Side-chain swaps in a nanobody designed against a Pseudomonas DUF7673 protein

The target is a DUF7673 domain-containing protein from Pseudomonas: MKATLDPDTQHALELLLTTAQYDTEQGRVAASFLLSWWNDIDPPRFALTDVWVLNQELAQACAQLFSWLAVHHVPPDLLGFRVPFEALASAWRDRV

The starting nanobody, numbered sequentially along the chain: EVQLVESGGGLVQPGGSLRLSCAASGRTSNTYTMGWFRQAPGKGRELVASILVLYDNTYYPDSVEGRFTISRDNAKRMVYLQMNSLRAEDTAVYYCAADTLDPDGYSTRYWGQGTQVTVSS

All structures and outcomes here come from computational predictions of the binding interface, and none was measured.

The first step was Leu101Ser in the binder's CDR3, where leucine rested against target Thr18. The predicted interaction was essentially undisturbed, and the starting design remained the current lead. Serine only grazed target Leu15, Thr18 and Tyr22. Elsewhere, contacts came and went, including a new hydrogen bond from binder Ser107 to target Glu57, so small adjustments may have offset the lost packing.

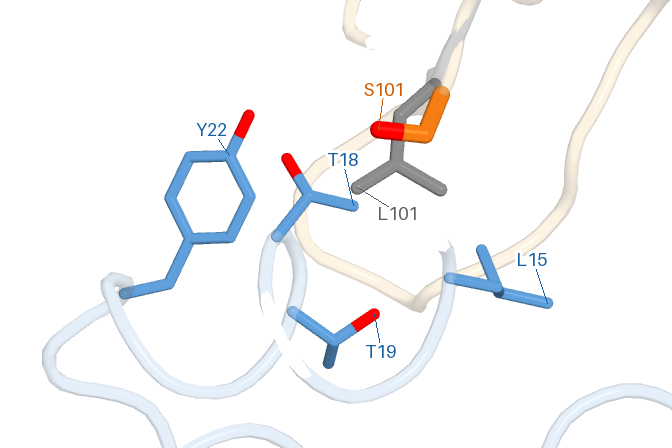
Leu101Ser near target Leu15, Thr18, Thr19 and Tyr22, with the old side chain gray, the new one orange and target residues blue. These views use one predicted model apiece and draw its polar contacts as dashes; the text follows the consensus of the predictions, so the two can differ.

Leu101Arg replaced that same leucine beside target Thr18. In the model, this appeared to impair binding severely, and it was dropped. No reliable binding arrangement emerged. Since serine was tolerated, losing leucine was probably less of a problem than accommodating a long, charged side chain.

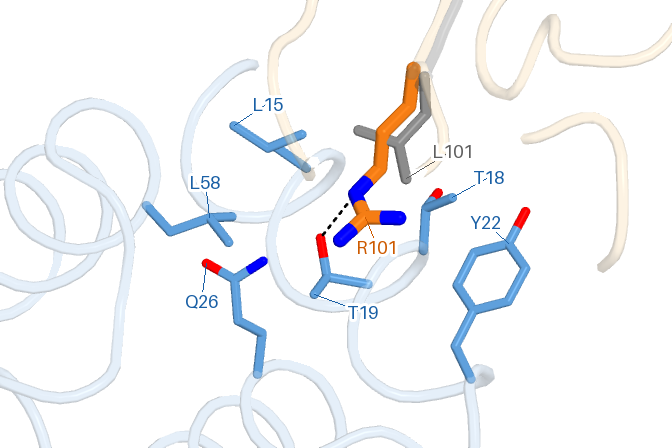
Leu101Arg with target Leu15, Thr18, Thr19, Tyr22, Gln26 and Leu58.

Tyr32Phe removed the hydroxyl from a CDR1 ring lying against target Glu14, Leu15 and Thr18. The predicted grip tightened, and this variant became the current lead. Phenylalanine kept those contacts and added target His11. Binder Asp99 also settled against His11, and Ser107 gained a side-chain hydrogen bond to target Glu57. A hydroxyl is costly to bury without a partner, so the plain ring may have sat more comfortably on this helix.

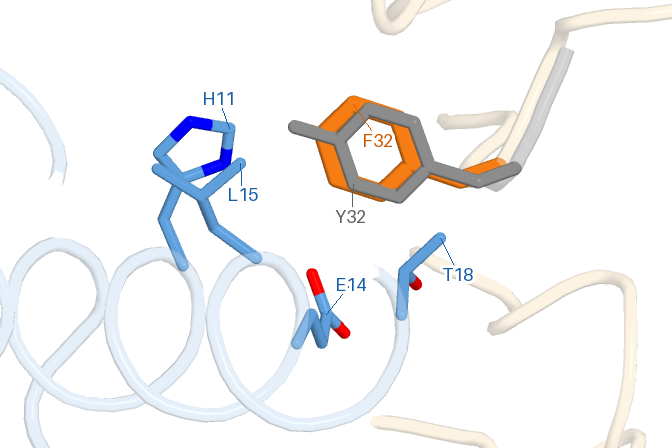
Tyr32Phe with target His11, Glu14, Leu15 and Thr18.

Asp99Gln changed the CDR3 aspartate resting on target His11. With this swap, binding was expected to decrease relative to the current lead, so aspartate stayed. Glutamine hydrogen-bonded to His11, and binder Leu101 reached target Leu15 and Thr19, but binder Thr33 lost a hydrogen bond it had been making to target Glu14. That loss, or the missing negative charge beside the histidine, may have outweighed the gains.

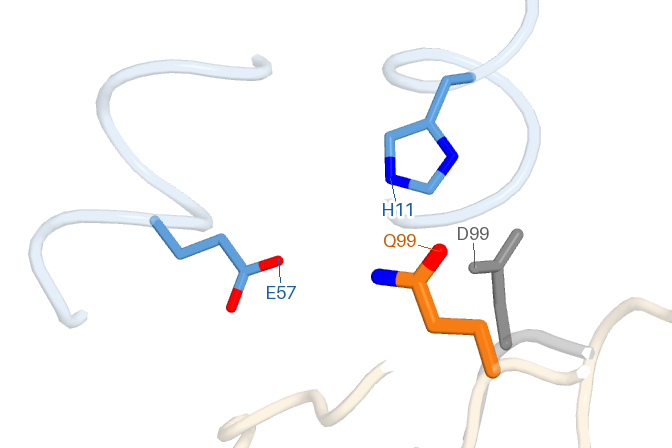
Asp99Gln with target His11 and Glu57.

Tyr55Lys+Tyr59Ile replaced two CDR2 rings. Tyr55 lay on target Pro84, while Tyr59 touched target Pro7 and Gln10 and hydrogen-bonded to the backbone of target Leu5. Relative to the current lead, the pair greatly weakened the predicted association and was discarded. The complex could not be placed with confidence. Losing two ring-on-proline contacts is a plausible cause, though the swaps' effects cannot be separated.

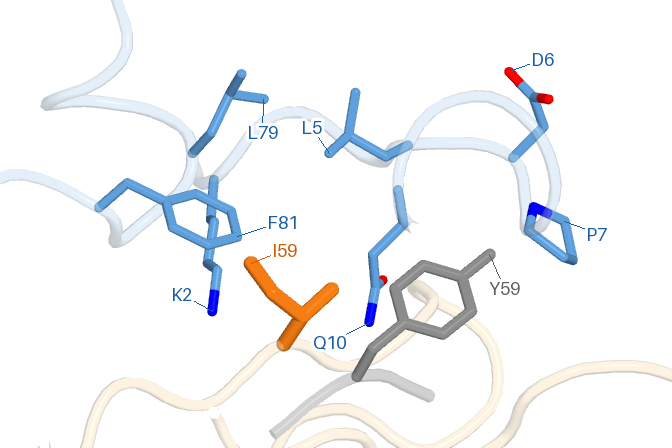
Tyr59Ile with nearby target residues including Leu5, Pro7, Gln10 and Phe81.

Leu54Ser+Asp99Val altered a CDR2 leucine touching target Gln21 and the CDR3 aspartate beside target His11. Due to these swaps, the modeled interaction was badly undermined, and neither was kept. There was no trustworthy structure to inspect. Valine can offer histidine neither a charge nor a side-chain hydrogen bond, but the shortened residue 54 could also have contributed.

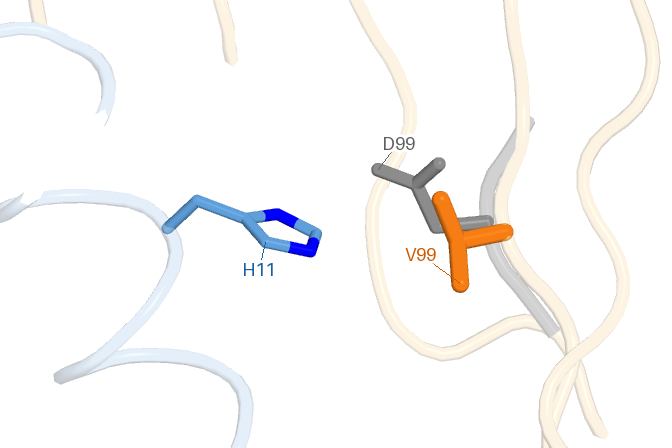
Asp99Val beside target His11, with the variant laid onto the earlier design's pose.

Leu101Glu put an acid in place of the CDR3 leucine on target Thr18. As modeled, it appeared to impair binding sharply, and leucine stayed. Glutamate lay against target Leu15 and hydrogen-bonded to target Thr19, while binder Asp99 switched from packing on target His11 to hydrogen-bonding with it. Those contacts alone do not explain the drop. Taken with arginine and serine, the result suggests that this partly nonpolar patch accepts a small neutral group but resists either charge.

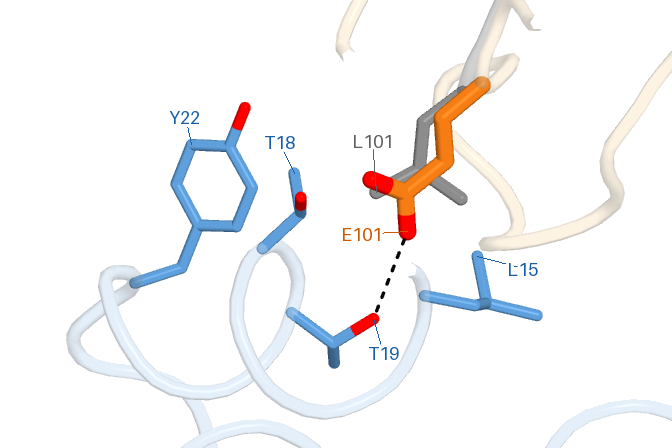
Leu101Glu with target Leu15, Thr18, Thr19 and Tyr22.

Tyr106Phe+Ser107Gly removed two hydroxyls from CDR3. Tyr106 lay against target Asn55 and Glu57, and Ser107 bonded to Glu57 through both backbone and side chain. The predicted grip loosened dramatically, so the current lead stood. The model found no convincing way to seat this variant. Glycine may have made the loop too flexible while the pair stripped polar groups from a polar surface, but neither swap was tested alone.

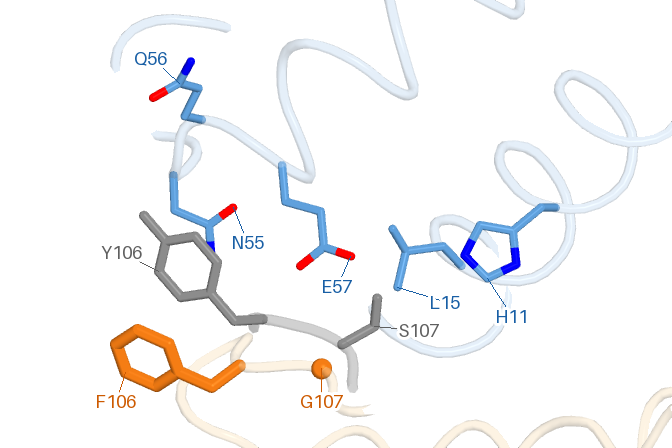
Tyr106Phe+Ser107Gly with target His11, Leu15, Asn55, Gln56 and Glu57.

Tyr55Glu changed only the CDR2 ring covering target Pro84. Binding was expected to fall far below that of the current lead, and the swap was rejected. The binder's position became uncertain. Proline packs well against an aromatic face, which neither glutamate nor the earlier lysine provides, so the ring was probably an important anchor.

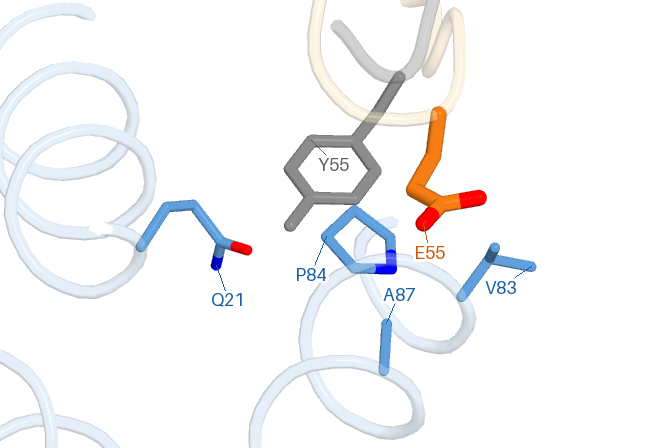
Tyr55Glu with target Gln21, Val83, Pro84 and Ala87.

Thr33Glu replaced the CDR1 threonine that hydrogen-bonded to target Glu14. This greatly weakened the predicted association relative to the current lead, and threonine was retained. The new glutamate formed a hydrogen bond with target His11 but also pressed against Glu14. Repulsion between the two acids likely cost more than the new bond returned.

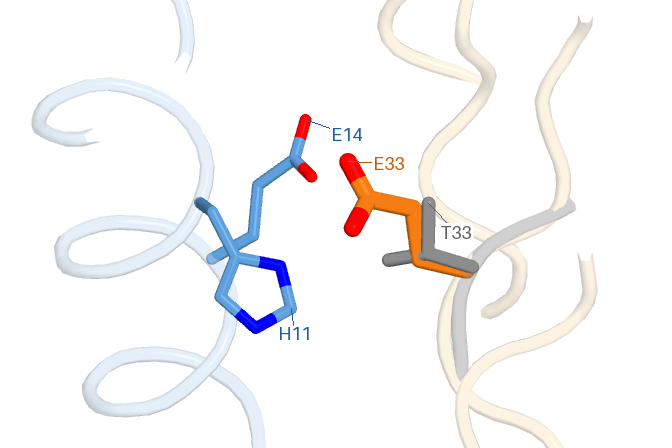
Thr33Glu with target His11 and Glu14.

Tyr59Ser shortened the CDR2 residue that contacted target Pro7, Gln10 and the Leu5 backbone. The computed interaction was about the same, leaving the current lead in place. Serine merely brushed target Gln10 and Phe81. However, binder Ser50 gained a hydrogen bond to Gln10, and binder Asn57 and Leu101 reached target Pro84 and Leu15, respectively, which may have compensated for the ring.

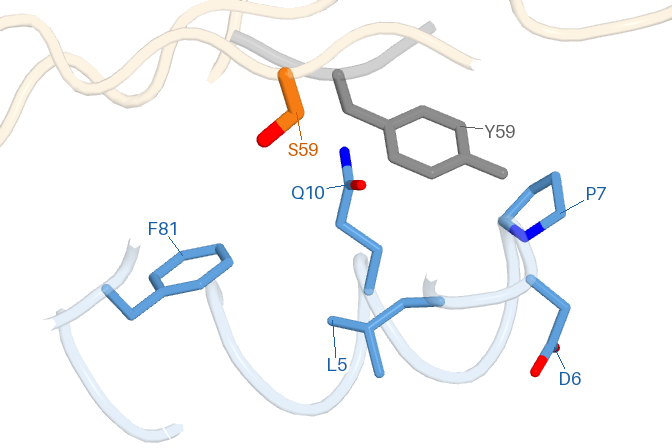
Tyr59Ser with target Leu5, Asp6, Pro7, Gln10 and Phe81.

Phe32Tyr+Tyr59Glu restored the hydroxyl on the CDR1 ring over target His11, Glu14, Leu15 and Thr18, and replaced the CDR2 tyrosine by target Leu5, Pro7 and Gln10. The combination appeared to impair modeled binding heavily and was set aside. No dependable complex was predicted. The reversion undid an earlier gain, and glutamate may have been unwelcome near target Asp6 and Glu14, though each swap's share is unknown.

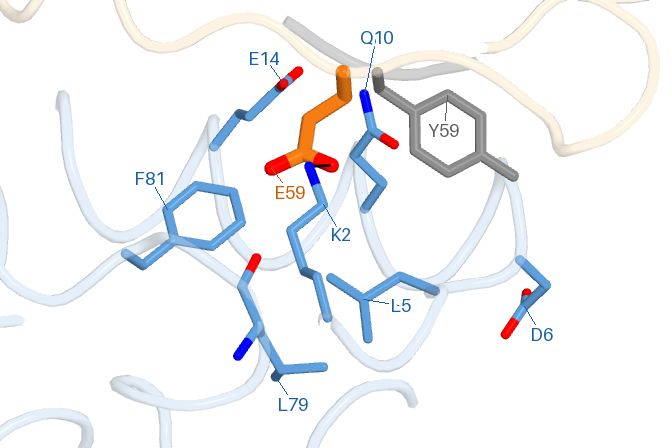
Tyr59Glu with nearby target residues including Leu5, Asp6, Gln10, Glu14 and Phe81.

Phe32Trp+Tyr106Phe enlarged that same CDR1 ring and removed the hydroxyl from the CDR3 tyrosine against target Asn55 and Glu57. The predicted grip loosened, and both swaps were dropped. Tryptophan touched the same target residues as before, while Phe106 scarcely reached its neighbors. The binder also lost the Thr33 hydrogen bond to target Glu14, the Ser107 side-chain bond to target Glu57 and Asp99's packing on target His11. Extra bulk, the missing hydroxyl or both may have unsettled the fit.

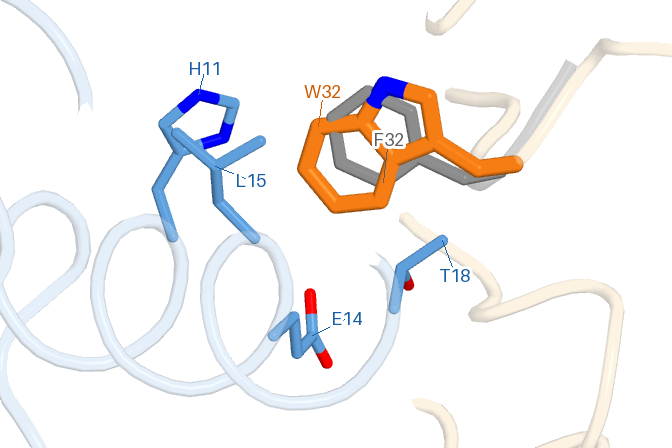
Phe32Trp with target His11, Glu14, Leu15 and Thr18.

Ser50Arg+Ser107Glu replaced a CDR2 serine just within reach of target Glu14 and the CDR3 serine bonded to target Glu57. Binding was expected to decrease, so the current lead was unchanged. Arginine formed a salt bridge with Glu14, bonded to the target Pro7 backbone and touched target His11. Glu107 bonded to His11 and kept its backbone bond to Glu57, but brought its own negative charge close to that acid. Binder Thr33 and Tyr59 also lost their hydrogen bonds. Repulsion and disrupted contacts may have outweighed the salt bridge, whose separate value is unknown.

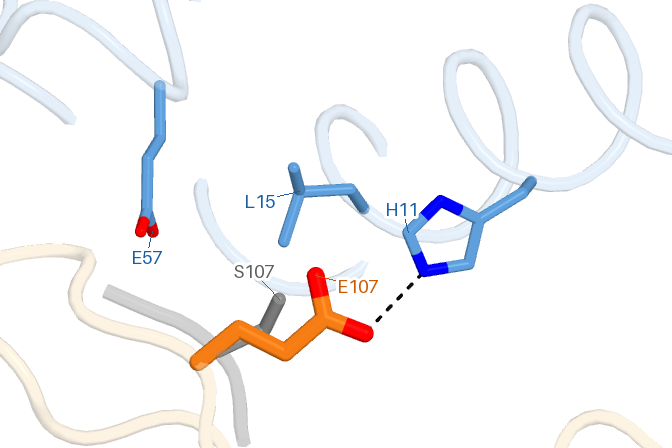
Ser107Glu with target His11, Leu15 and Glu57.

Tyr59Ala cut the CDR2 tyrosine by target Leu5, Pro7 and Gln10 down to a methyl group. Relative to the current lead, it weakened the predicted association and was not kept. Alanine hardly touched Gln10, although binder Ser50 and Asn57 gained the same contacts as with serine. The contacts do not clearly explain why serine fared better, but a hydroxyl may suit this partly polar edge.

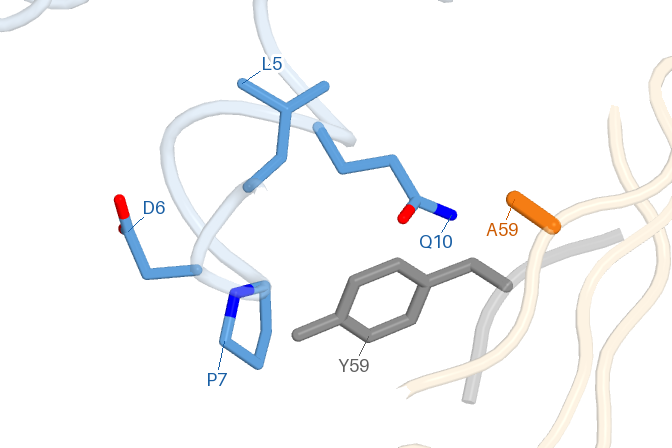
Tyr59Ala with target Leu5, Asp6, Pro7 and Gln10.

Leu52Phe+Leu54Asp changed two CDR2 leucines, which touched target Glu14 and Gln21, respectively. Due to the pair, the predicted interaction was reinforced, and this became the current lead. Phe52 kept Glu14 and extended to target Leu17 and Phe81, while Asp54 hydrogen-bonded to Gln21. Binder Tyr55 added target Val83 and binder Asp99 bonded to target His11, although Tyr59 lost its bond to the target Leu5 backbone. A larger ring on a hydrophobic patch and a polar partner for an amide both make chemical sense, but the credit belongs to the pair.

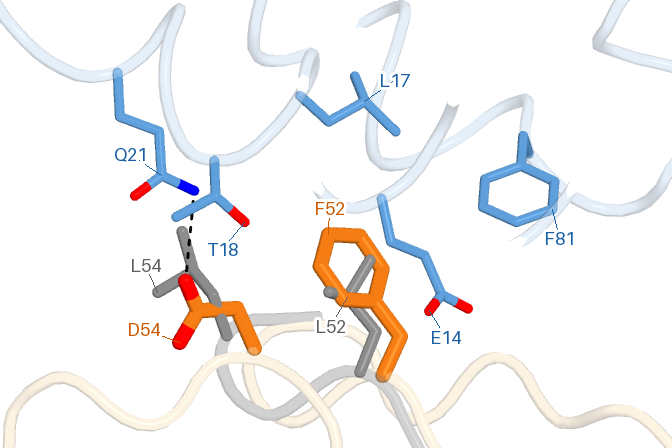
Leu52Phe+Leu54Asp with target Glu14, Leu17, Thr18, Gln21 and Phe81.

Asp56Gly changed a CDR2 residue with no consistent target contact. In the model, it appeared to enhance binding, and it was carried forward. Glycine made no steady contact either, but the backbone of binder Thr58 gained a hydrogen bond to target Gln10, while Tyr59 stopped touching that residue. The effect was presumably indirect: glycine may have eased the loop's turn, or removing a charge next to Asp54 may have helped.

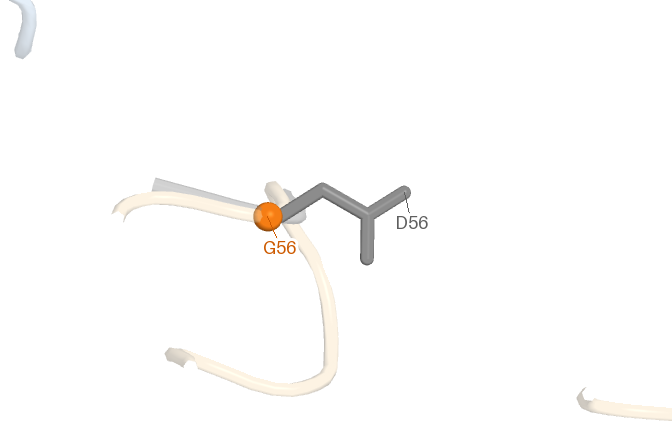
Asp56Gly, with no target residue close enough to be drawn.

The best design overall carried Tyr32Phe+Leu52Phe+Leu54Asp+Asp56Gly. It had a confidently modeled interface and was predicted to bind far better than the start.

Its sequence was: EVQLVESGGGLVQPGGSLRLSCAASGRTSNTFTMGWFRQAPGKGRELVASIFVDYGNTYYPDSVEGRFTISRDNAKRMVYLQMNSLRAEDTAVYYCAADTLDPDGYSTRYWGQGTQVTVSS

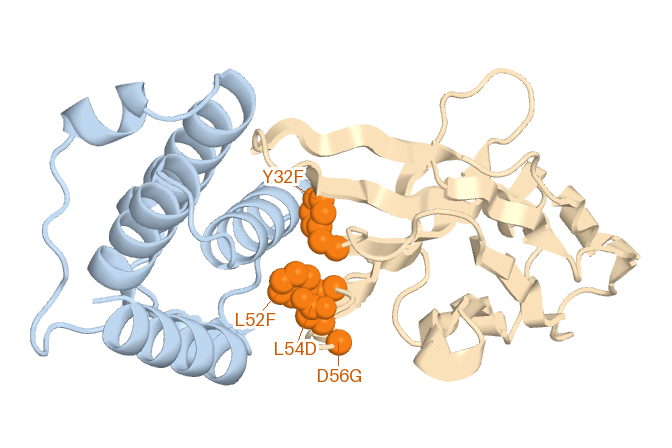
The final complex, with the target pale blue, the binder pale orange and side chains that differ from the start as orange spheres.

The predictions favor aromatic rings on this target's helical surfaces: binder Phe32 over target His11, Glu14, Leu15 and Thr18, and binder Tyr55 on target Val83 and Pro84. They also favor binder Phe52 against target Leu17 and Phe81, together with Asp54 bonding to target Gln21 and a glycine at binder position 56.

Around those rings, the models prefer compact polar partners: binder Thr33 for target Glu14, Asp99 for target His11, and Ser107 for target Glu57. Binder Tyr106 and the neighboring CDR3 backbone held target Gln26, Asn55 and Glu57 in the final model, while binder Asn57 bonded to the target Gly80 backbone. Binder position 101 accepted leucine or serine, and position 59 tyrosine or serine, though alanine fared worse there.

The predictions argue against a charge at binder position 101, trading the ring at 55 for a charged chain, and placing an acid right against target Glu14 or, less certainly, Glu57. A new hydrogen bond or salt bridge was often not enough to improve predicted binding when it came with a nearby like charge or the loss of an existing bond.